The target is a ricin B lectin domain-containing protein from Streptomycetaceae, possibly a single domain of it.

Target sequence: MIIKDGLYRVRNVAGGLLLEIAGGSNRSGAKAQLGQDDGTPAQLWKLTAVHPGGALYHFENAASGKRLDVTGASTENGTLVQQWSANAFGAQEWLLEQHVESPGTFTLTSFVSGKALEAVAPATTPGTPVRQWEDEDSPGQWWRLERQ

Starting design, a 64-residue minibinder: QREEAEEAFYEVMEAAGFPIPRKEPSSDFMIYMLSFALARTKSSKIRRRIIRLLFALAKLEREQ

Predicted complex (target, then binder):
Amino acid sequence: MIIKDGLYRVRNVAGGLLLEIAGGSNRSGAKAQLGQDDGTPAQLWKLTAVHPGGALYHFENAASGKRLDVTGASTENGTLVQQWSANAFGAQEWLLEQHVESPGTFTLTSFVSGKALEAVAPATTPGTPVRQWEDEDSPGQWWRLERQ
Amino acid sequence: QREEAEEAFYEVMEAAGFPIPRKEPSSDFMIYMLSFALARTKSSKIRRRIIRLLFALAKLEREQ
Repeated sequence: MIIKDGLYRVRNVAGGLLLEIAGGSNRSGAKAQLGQDDGTPAQLWKLTAVHPGGALYHFENAASGKRLDVTGASTENGTLVQQWSANAFGAQEWLLEQHVESPGTFTLTSFVSGKALEAVAPATTPGTPVRQWEDEDSPGQWWRLERQ
Repeated sequence: QREEAEEAFYEVMEAAGFPIPRKEPSSDFMIYMLSFALARTKSSKIRRRIIRLLFALAKLEREQ
């Protein structure tokens, strides 16, 4: 199934919290984290297919206009995810794979590293860090995309 | 190797039901077509092959 380009809230399955940029910052390098739903544009993401009809997407934060980005284009487990101005380093493309048995639930994999977007366990507290980590098929690595 | 990735590309695309004419494909073209096929393929076996090749291509690009 193809996700339509548009505005989404990105909800972590483990604790039901939203992907956001810490403090609603507009700066490159500001860290991604989980937050309680507060209705702010820092929790709203513009998804745009990299190629029409494809499974790779850019995630642009509505508060800042910056993209979800793996820090330093690192390929290592535990690398924090941040926002950064659009660039061509390959750390800003995310492969969406829908779960067959749970439509609307996705694993989001960094194209540069092959690692999943993950909220650090137990992922139940606002401010929980978001990082990349090898896909372990765990709820902290599962996301619901809620079109707005 | 790039040549091995190109051969795998044609084989995977044919298996996914989207055969591609053999014409020196760019990396961006291969990534696009694999991403396109992944979005339309139901077979878990074929999807796994597509994903594996996508990340092999990503690795080749990173090592440039």

The site combines loops around target His51–Ala55 and Phe111 with strand residues including Leu56, Leu95 and Glu97. Binder helix 2 lies mainly along the His51–Leu56 stretch, while helix 3 covers target Leu95, Glu97 and Thr109–Gly114.

All structures and effects on binding are computed, not measured. Each candidate derives from the parent, the best design so far, and its substitutions are carried forward only where stated.

## Candidate 1: Ala58Gly

Ala58Gly removes a helix 3 methyl group that rests on target Phe111. Predicted binding places the candidate below the parent. Glycine hardly reaches the ring, and contacts with target Pro52 and Thr75 disappear. Lost packing and a more flexible helix may both contribute.

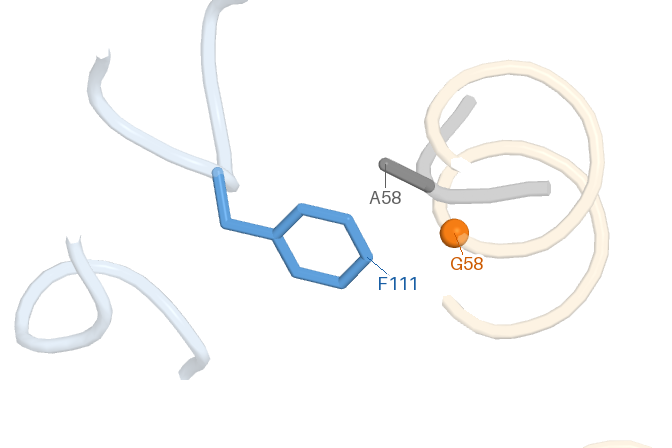
Ala58Gly beside target Phe111, with the old side chain in gray, the new in orange and the target in blue. Dashes in these pictures mark polar contacts in a single prediction; some don't hold up in repeat predictions, and the text doesn't count them.

## Candidate 2: Glu61Lys

Glu61Lys reverses a helix 3 charge that has no stable target contact. Per the model, recognition probably remains intact. Lysine also finds no partner, which may explain the tolerance, although binder Tyr32 loses contact with target Pro52.

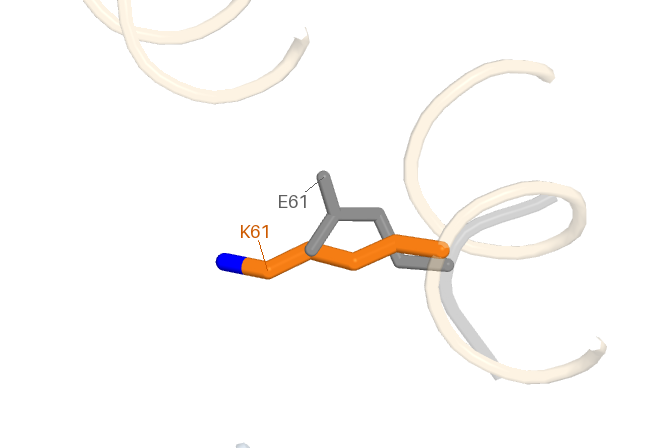
Glu61Lys, with no target residue near enough to draw.

## Candidate 3: Arg40Leu

Arg40Leu replaces a helix 2 arginine that lies against target Gly53 and hydrogen-bonds to its backbone. With this substitution, the parent is expected to remain much the better binder. No reliable binding arrangement emerges, plausibly because leucine's side chain cannot supply that bond.

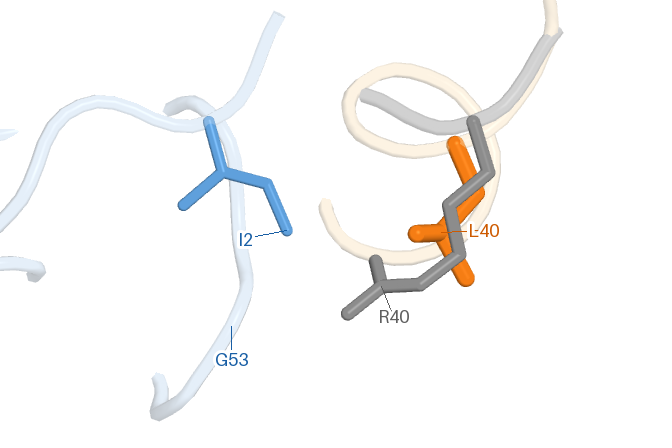
Arg40Leu with target Ile2 and Gly53.

## Candidate 4: Ser35His

Ser35His alters a helix 2 serine that hydrogen-bonds to the backbone of target Ala55 and Leu56. The predicted effect is a large impairment. The binder's placement becomes uncertain; an imidazole ring probably cannot fit where the small hydroxyl sits.

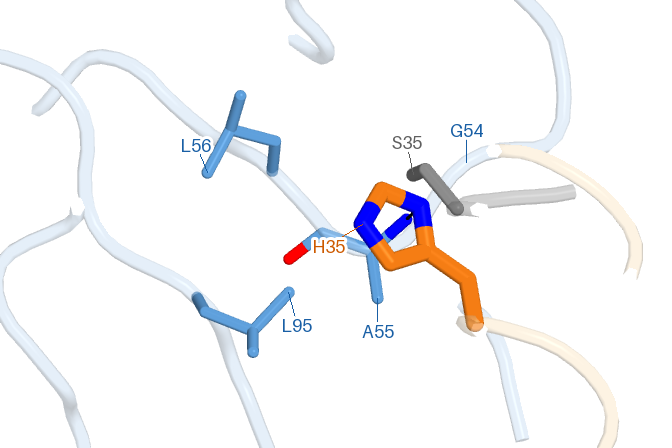
Ser35His with target Gly54, Ala55, Leu56 and Leu95.

## Candidate 5: Phe55Val

Phe55Val shrinks a helix 3 residue that contacts target Leu95, Thr109, Phe111 and Gly114. The model reports greatly improved binding, and this candidate becomes the parent. Valine sits against target Ser113 and Gly114, while binder Ala39 gains contact with target Ala55. The helices may settle differently, but the contacts, which include losses at target Pro52 and Thr75, do not clearly explain the gain.

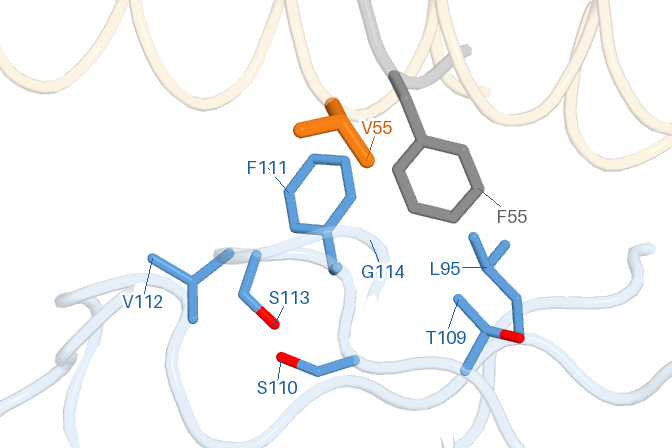
Phe55Val with target Leu95 and Thr109–Gly114.

## Candidate 6: Ser35Ala and Ile51Lys

Ser35Ala removes the hydroxyl bonded to the target backbone at Ala55 and Leu56, and Ile51Lys replaces a helix 3 residue touching target Leu95. Together they sharply reduce predicted binding. The complex cannot be modelled with confidence. Lost hydrogen bonds are a possible cause, but the two effects are not separated here.

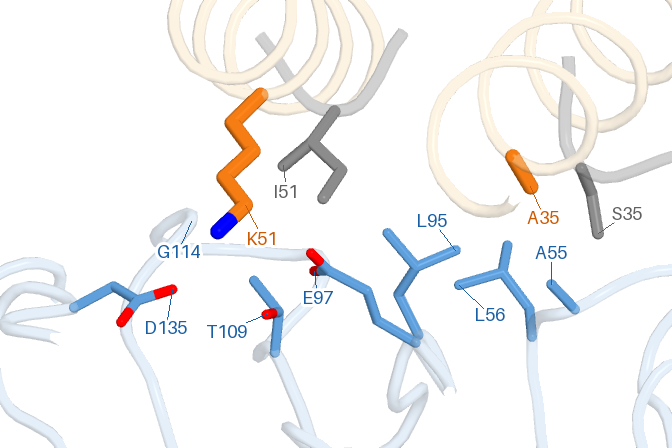
Ser35Ala and Ile51Lys with target residues including Ala55, Leu56, Leu95 and Glu97.

## Candidate 7: Lys42Phe and Leu54Met

Lys42Phe changes a loop residue touching target Val100, and Leu54Met changes a helix 3 residue touching target Leu95 and Phe111. Computed binding puts the pair below the parent. Both new side chains keep the same partners, so the contacts neither explain the decline nor assign it to one substitution.

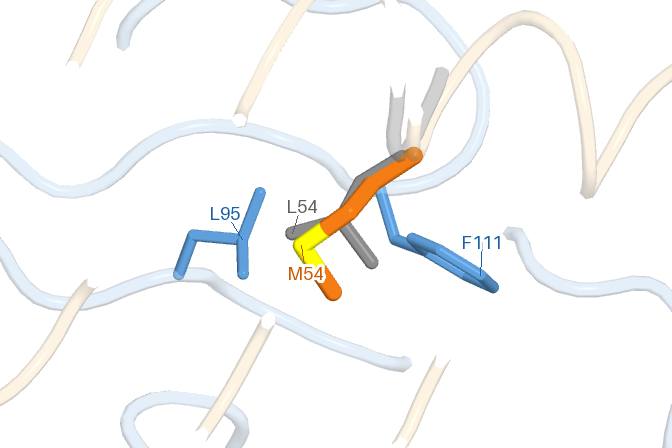
Leu54Met with target Leu95 and Phe111.

## Candidate 8: Arg40Ser

Arg40Ser shortens the side chain that hydrogen-bonds to target Gly53. According to the model, recognition probably suffers severely. No dependable docking is found. Serine is polar but short, so this result and Arg40Leu suggest that both reach and hydrogen bonding matter.

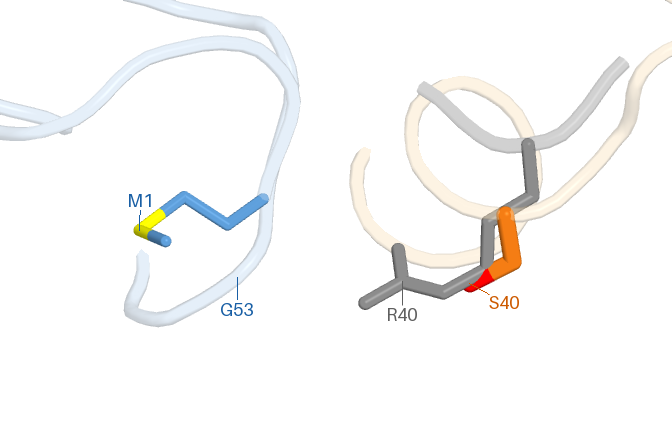
Arg40Ser with target Met1 and Gly53.

## Candidate 9: Arg47Tyr

Arg47Tyr replaces a helix 3 arginine that forms a salt bridge with target Glu97 and a hydrogen bond to the Gln98 backbone. If it is adopted, binding is expected to fall far short of the parent's. The binding geometry is unresolved, probably because a neutral, rigid ring cannot reproduce the charge pairing.

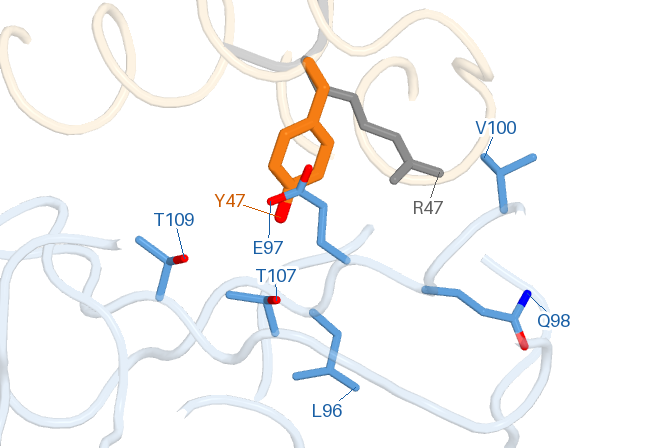
Arg47Tyr laid onto the parent's pose, near target Glu97, Gln98 and Val100.

## Candidate 10: Leu54Asp

Leu54Asp puts a carboxylate in place of the leucine contacting target Leu95 and Phe111. The prediction is a severe impairment, with no well-defined complex. Burying a charge against these nonpolar residues would likely strip it of water without compensation.

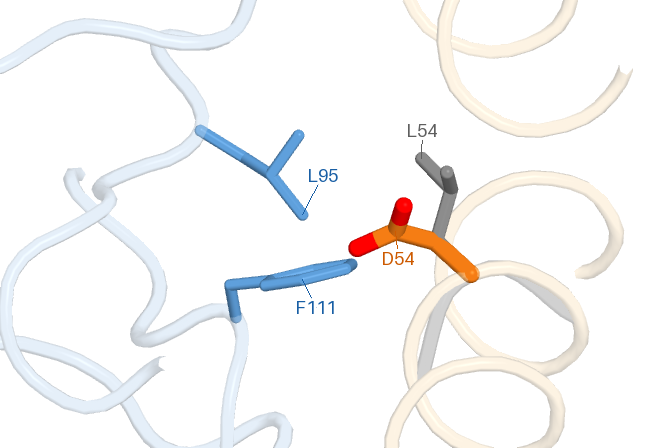
Leu54Asp laid onto the parent's pose, with target Leu95 and Phe111.

## Candidate 11: Ala58Tyr

Ala58Tyr enlarges the residue resting on target Phe111. Model output indicates much weaker binding. The binder has no reliable placement, suggesting that the space accommodates a methyl group but not a ring.

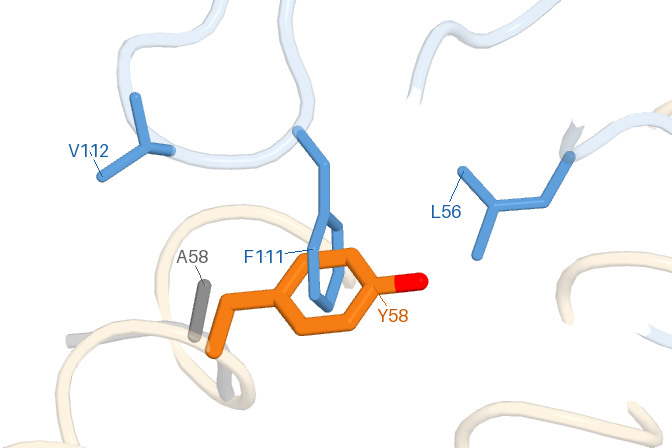
Ala58Tyr laid onto the parent's pose, with target Leu56, Phe111 and Val112.

## Candidate 12: Arg47Thr

Arg47Thr replaces the arginine engaging target Glu97 and Gln98. Its modelled effect is to reduce binding greatly. Threonine still touches Glu97 but forms neither the salt bridge nor the backbone hydrogen bond, and binder Ile51 shifts from target Leu95 to Glu97. As with tyrosine, the missing polar interactions are the likely cause.

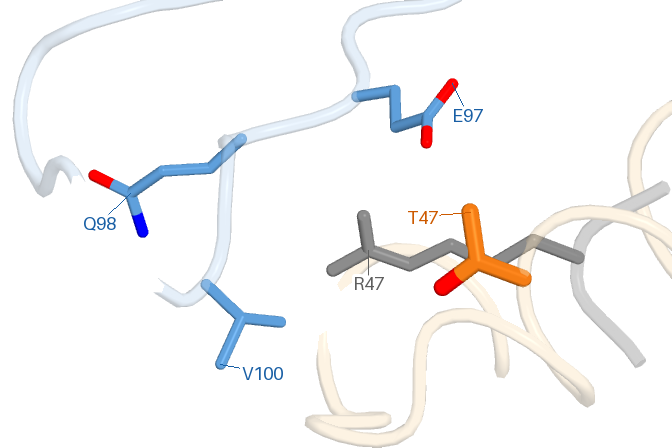
Arg47Thr with target Glu97, Gln98 and Val100.

## Candidate 13: Tyr32Asn and Arg48Glu

Tyr32Asn removes a helix 2 ring lying against target His51, while Arg48Glu reverses a helix 3 charge with no consistent target partner. Predicted binding ranks the pair far below the parent. No confident arrangement results. Lost aromatic packing or altered electrostatics could be responsible.

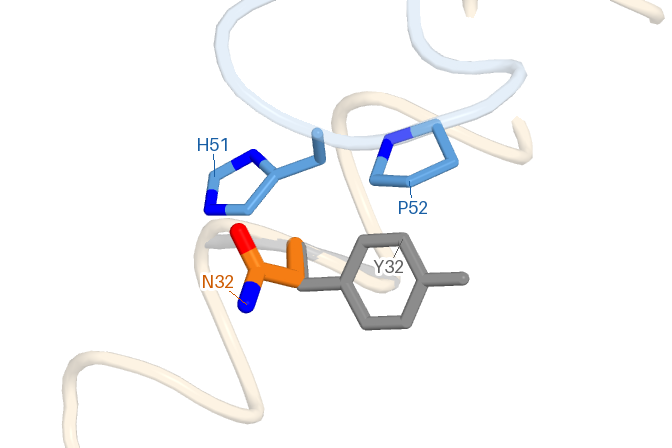
Tyr32Asn laid onto the parent's pose, with target His51 and Pro52.

## Candidate 14: Phe36Leu

Phe36Leu changes a helix 2 residue that only grazes target Gly53 and Gly54. Per the model, recognition is probably about the same. Leucine rests against Gly53, suggesting that this peripheral position does not need a ring.

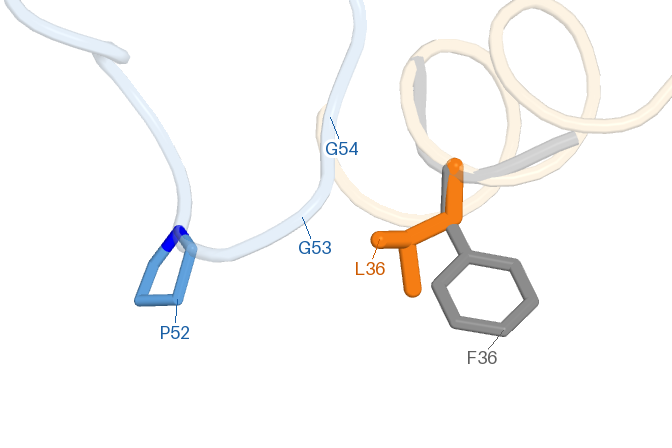
Phe36Leu with target Pro52, Gly53 and Gly54.

## Candidate 15: Ile51Lys and Val55Phe

Ile51Lys replaces the isoleucine on target Leu95, and Val55Phe restores the original ring where valine touches target Ser113 and Gly114. With both in place, the candidate is expected to outperform the parent, and it becomes the new parent.

Lys51 keeps the Leu95 contact and adds a salt bridge to target Glu97, while Phe55 contacts target Leu95, Thr109 and Gly114. Binder Asp28 and Tyr32 gain hydrogen bonds to target His51 and Pro52, respectively, although binder Ala39 and Leu54 lose some packing. Lysine probably suits this spot because its hydrocarbon stem can cover a leucine while its amine reaches an acid. Its presence in candidate 6 suggests that any benefit depends on the accompanying residues.

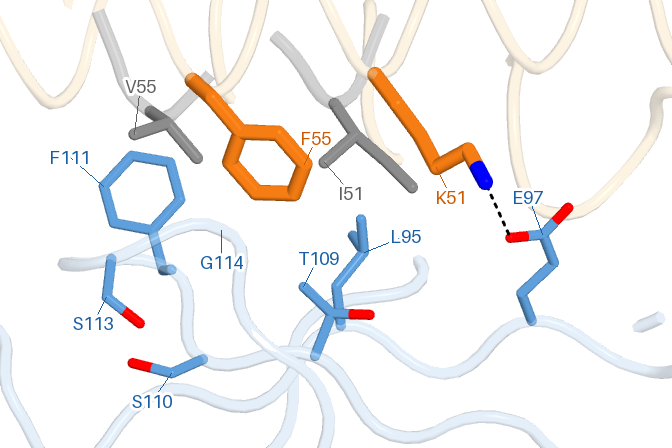
Ile51Lys and Val55Phe with target residues including Leu95, Glu97, Thr109 and Gly114.

## Candidate 16: Ser35Ala

Ser35Ala, now alone, removes the hydroxyl bonded to target Ala55 and Leu56. The computed result is a probable impairment. Alanine keeps the backbone-to-backbone bond with Ala55 and touches Leu56, but the side-chain bonds vanish, as do the new bonds to target His51 and Pro52. Small size alone appears insufficient.

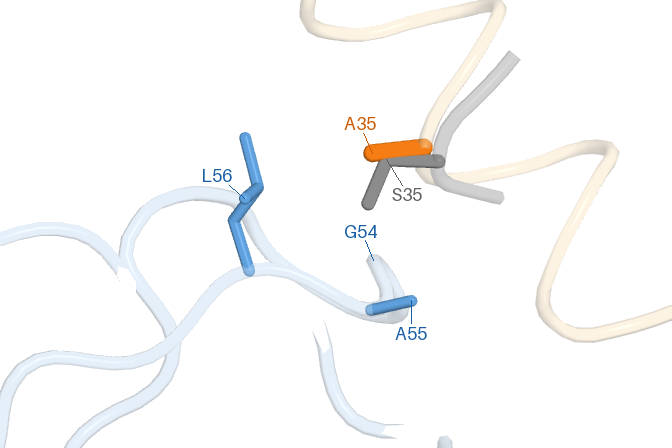
Ser35Ala with target Gly54, Ala55 and Leu56.

## Candidate 17: Ala58Gly

Ala58Gly removes the methyl group on target Phe111, this time from the current parent. The model returns much weaker binding. Glycine again scarcely meets the ring; binder Lys42 loses target Val100, and binder Arg47 loses its packing against target Glu97 and its bond to Gln98. Despite new contacts elsewhere, these losses suggest that alanine helps seat helix 3.

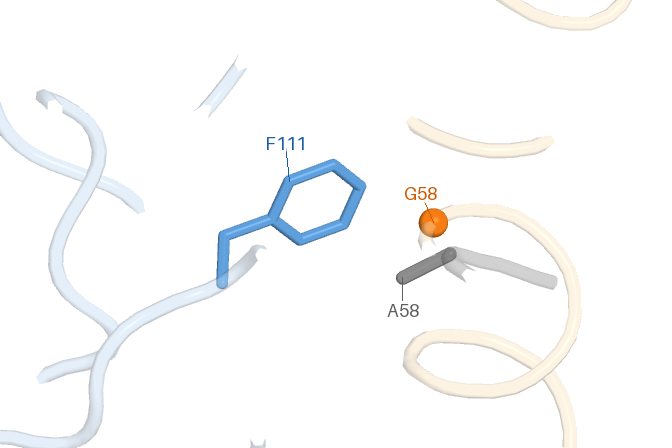
Ala58Gly with target Phe111.

## Candidate 18: Arg62Ala

Arg62Ala truncates a helix 3 arginine that contacts target Thr75 and Val112 and hydrogen-bonds to the Val112 backbone. In essence, it cuts predicted binding sharply. Alanine makes no lasting contact, and binder Lys42 and Arg47 lose the same interactions as in candidate 17. Arginine probably anchors this end of the helix.

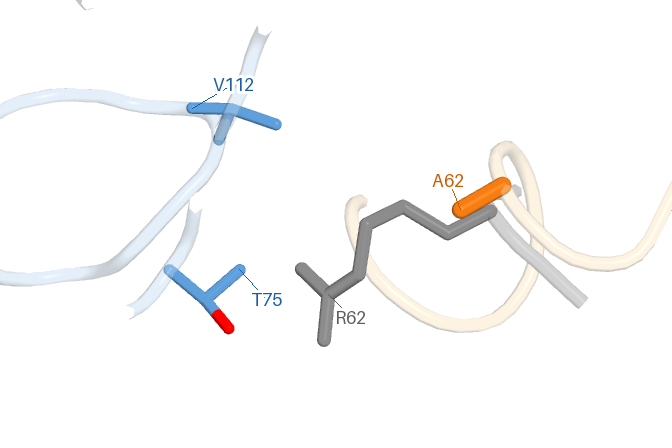
Arg62Ala with target Thr75 and Val112.

## Final design

The best design overall is candidate 15: QREEAEEAFYEVMEAAGFPIPRKEPSSDFMIYMLSFALARTKSSKIRRRIKRLLFALAKLEREQ

Its interface is confidently modelled, and its predicted binding is far better than that of the starting design. Because position 55 has reverted to phenylalanine, Ile51Lys is the only difference and accounts for that gain.

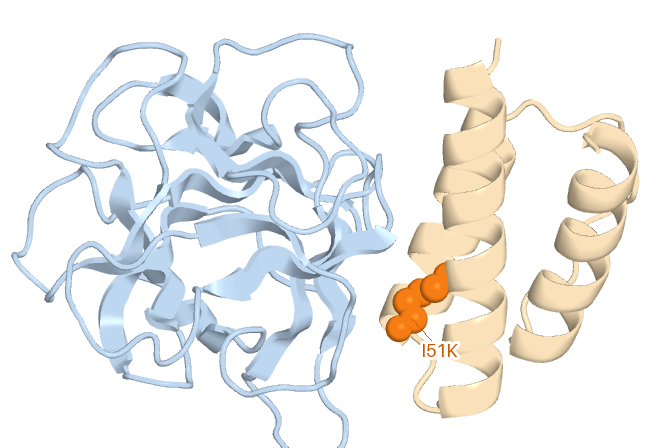
The final complex, with the target in pale blue, the binder in pale orange and the Ile51Lys side chain as orange spheres.

## What the target favors

The predictions favor long, positive side chains at binder positions 47 and 51, paired with target Glu97. They also favor hydrogen bonds to the target backbone, from a small serine at 35 and far-reaching arginines at 40 and 62. Around target Leu95 and Phe111, the preference is for fitted nonpolar residues: leucine at binder position 54 and alanine at 58. Position 55 depends on context, since valine surpasses phenylalanine alongside Ile51, while the best design pairs phenylalanine with Lys51. Binder Tyr32 may help at target His51 and Pro52, but is never changed alone.

The predictions argue against replacing those three arginines with neutral residues, adding bulk at 35 or 58, removing the hydroxyl at 35 or the methyl at 58, and placing an acid at 54. Binder positions 36 and 61 tolerate the one substitution tried at each.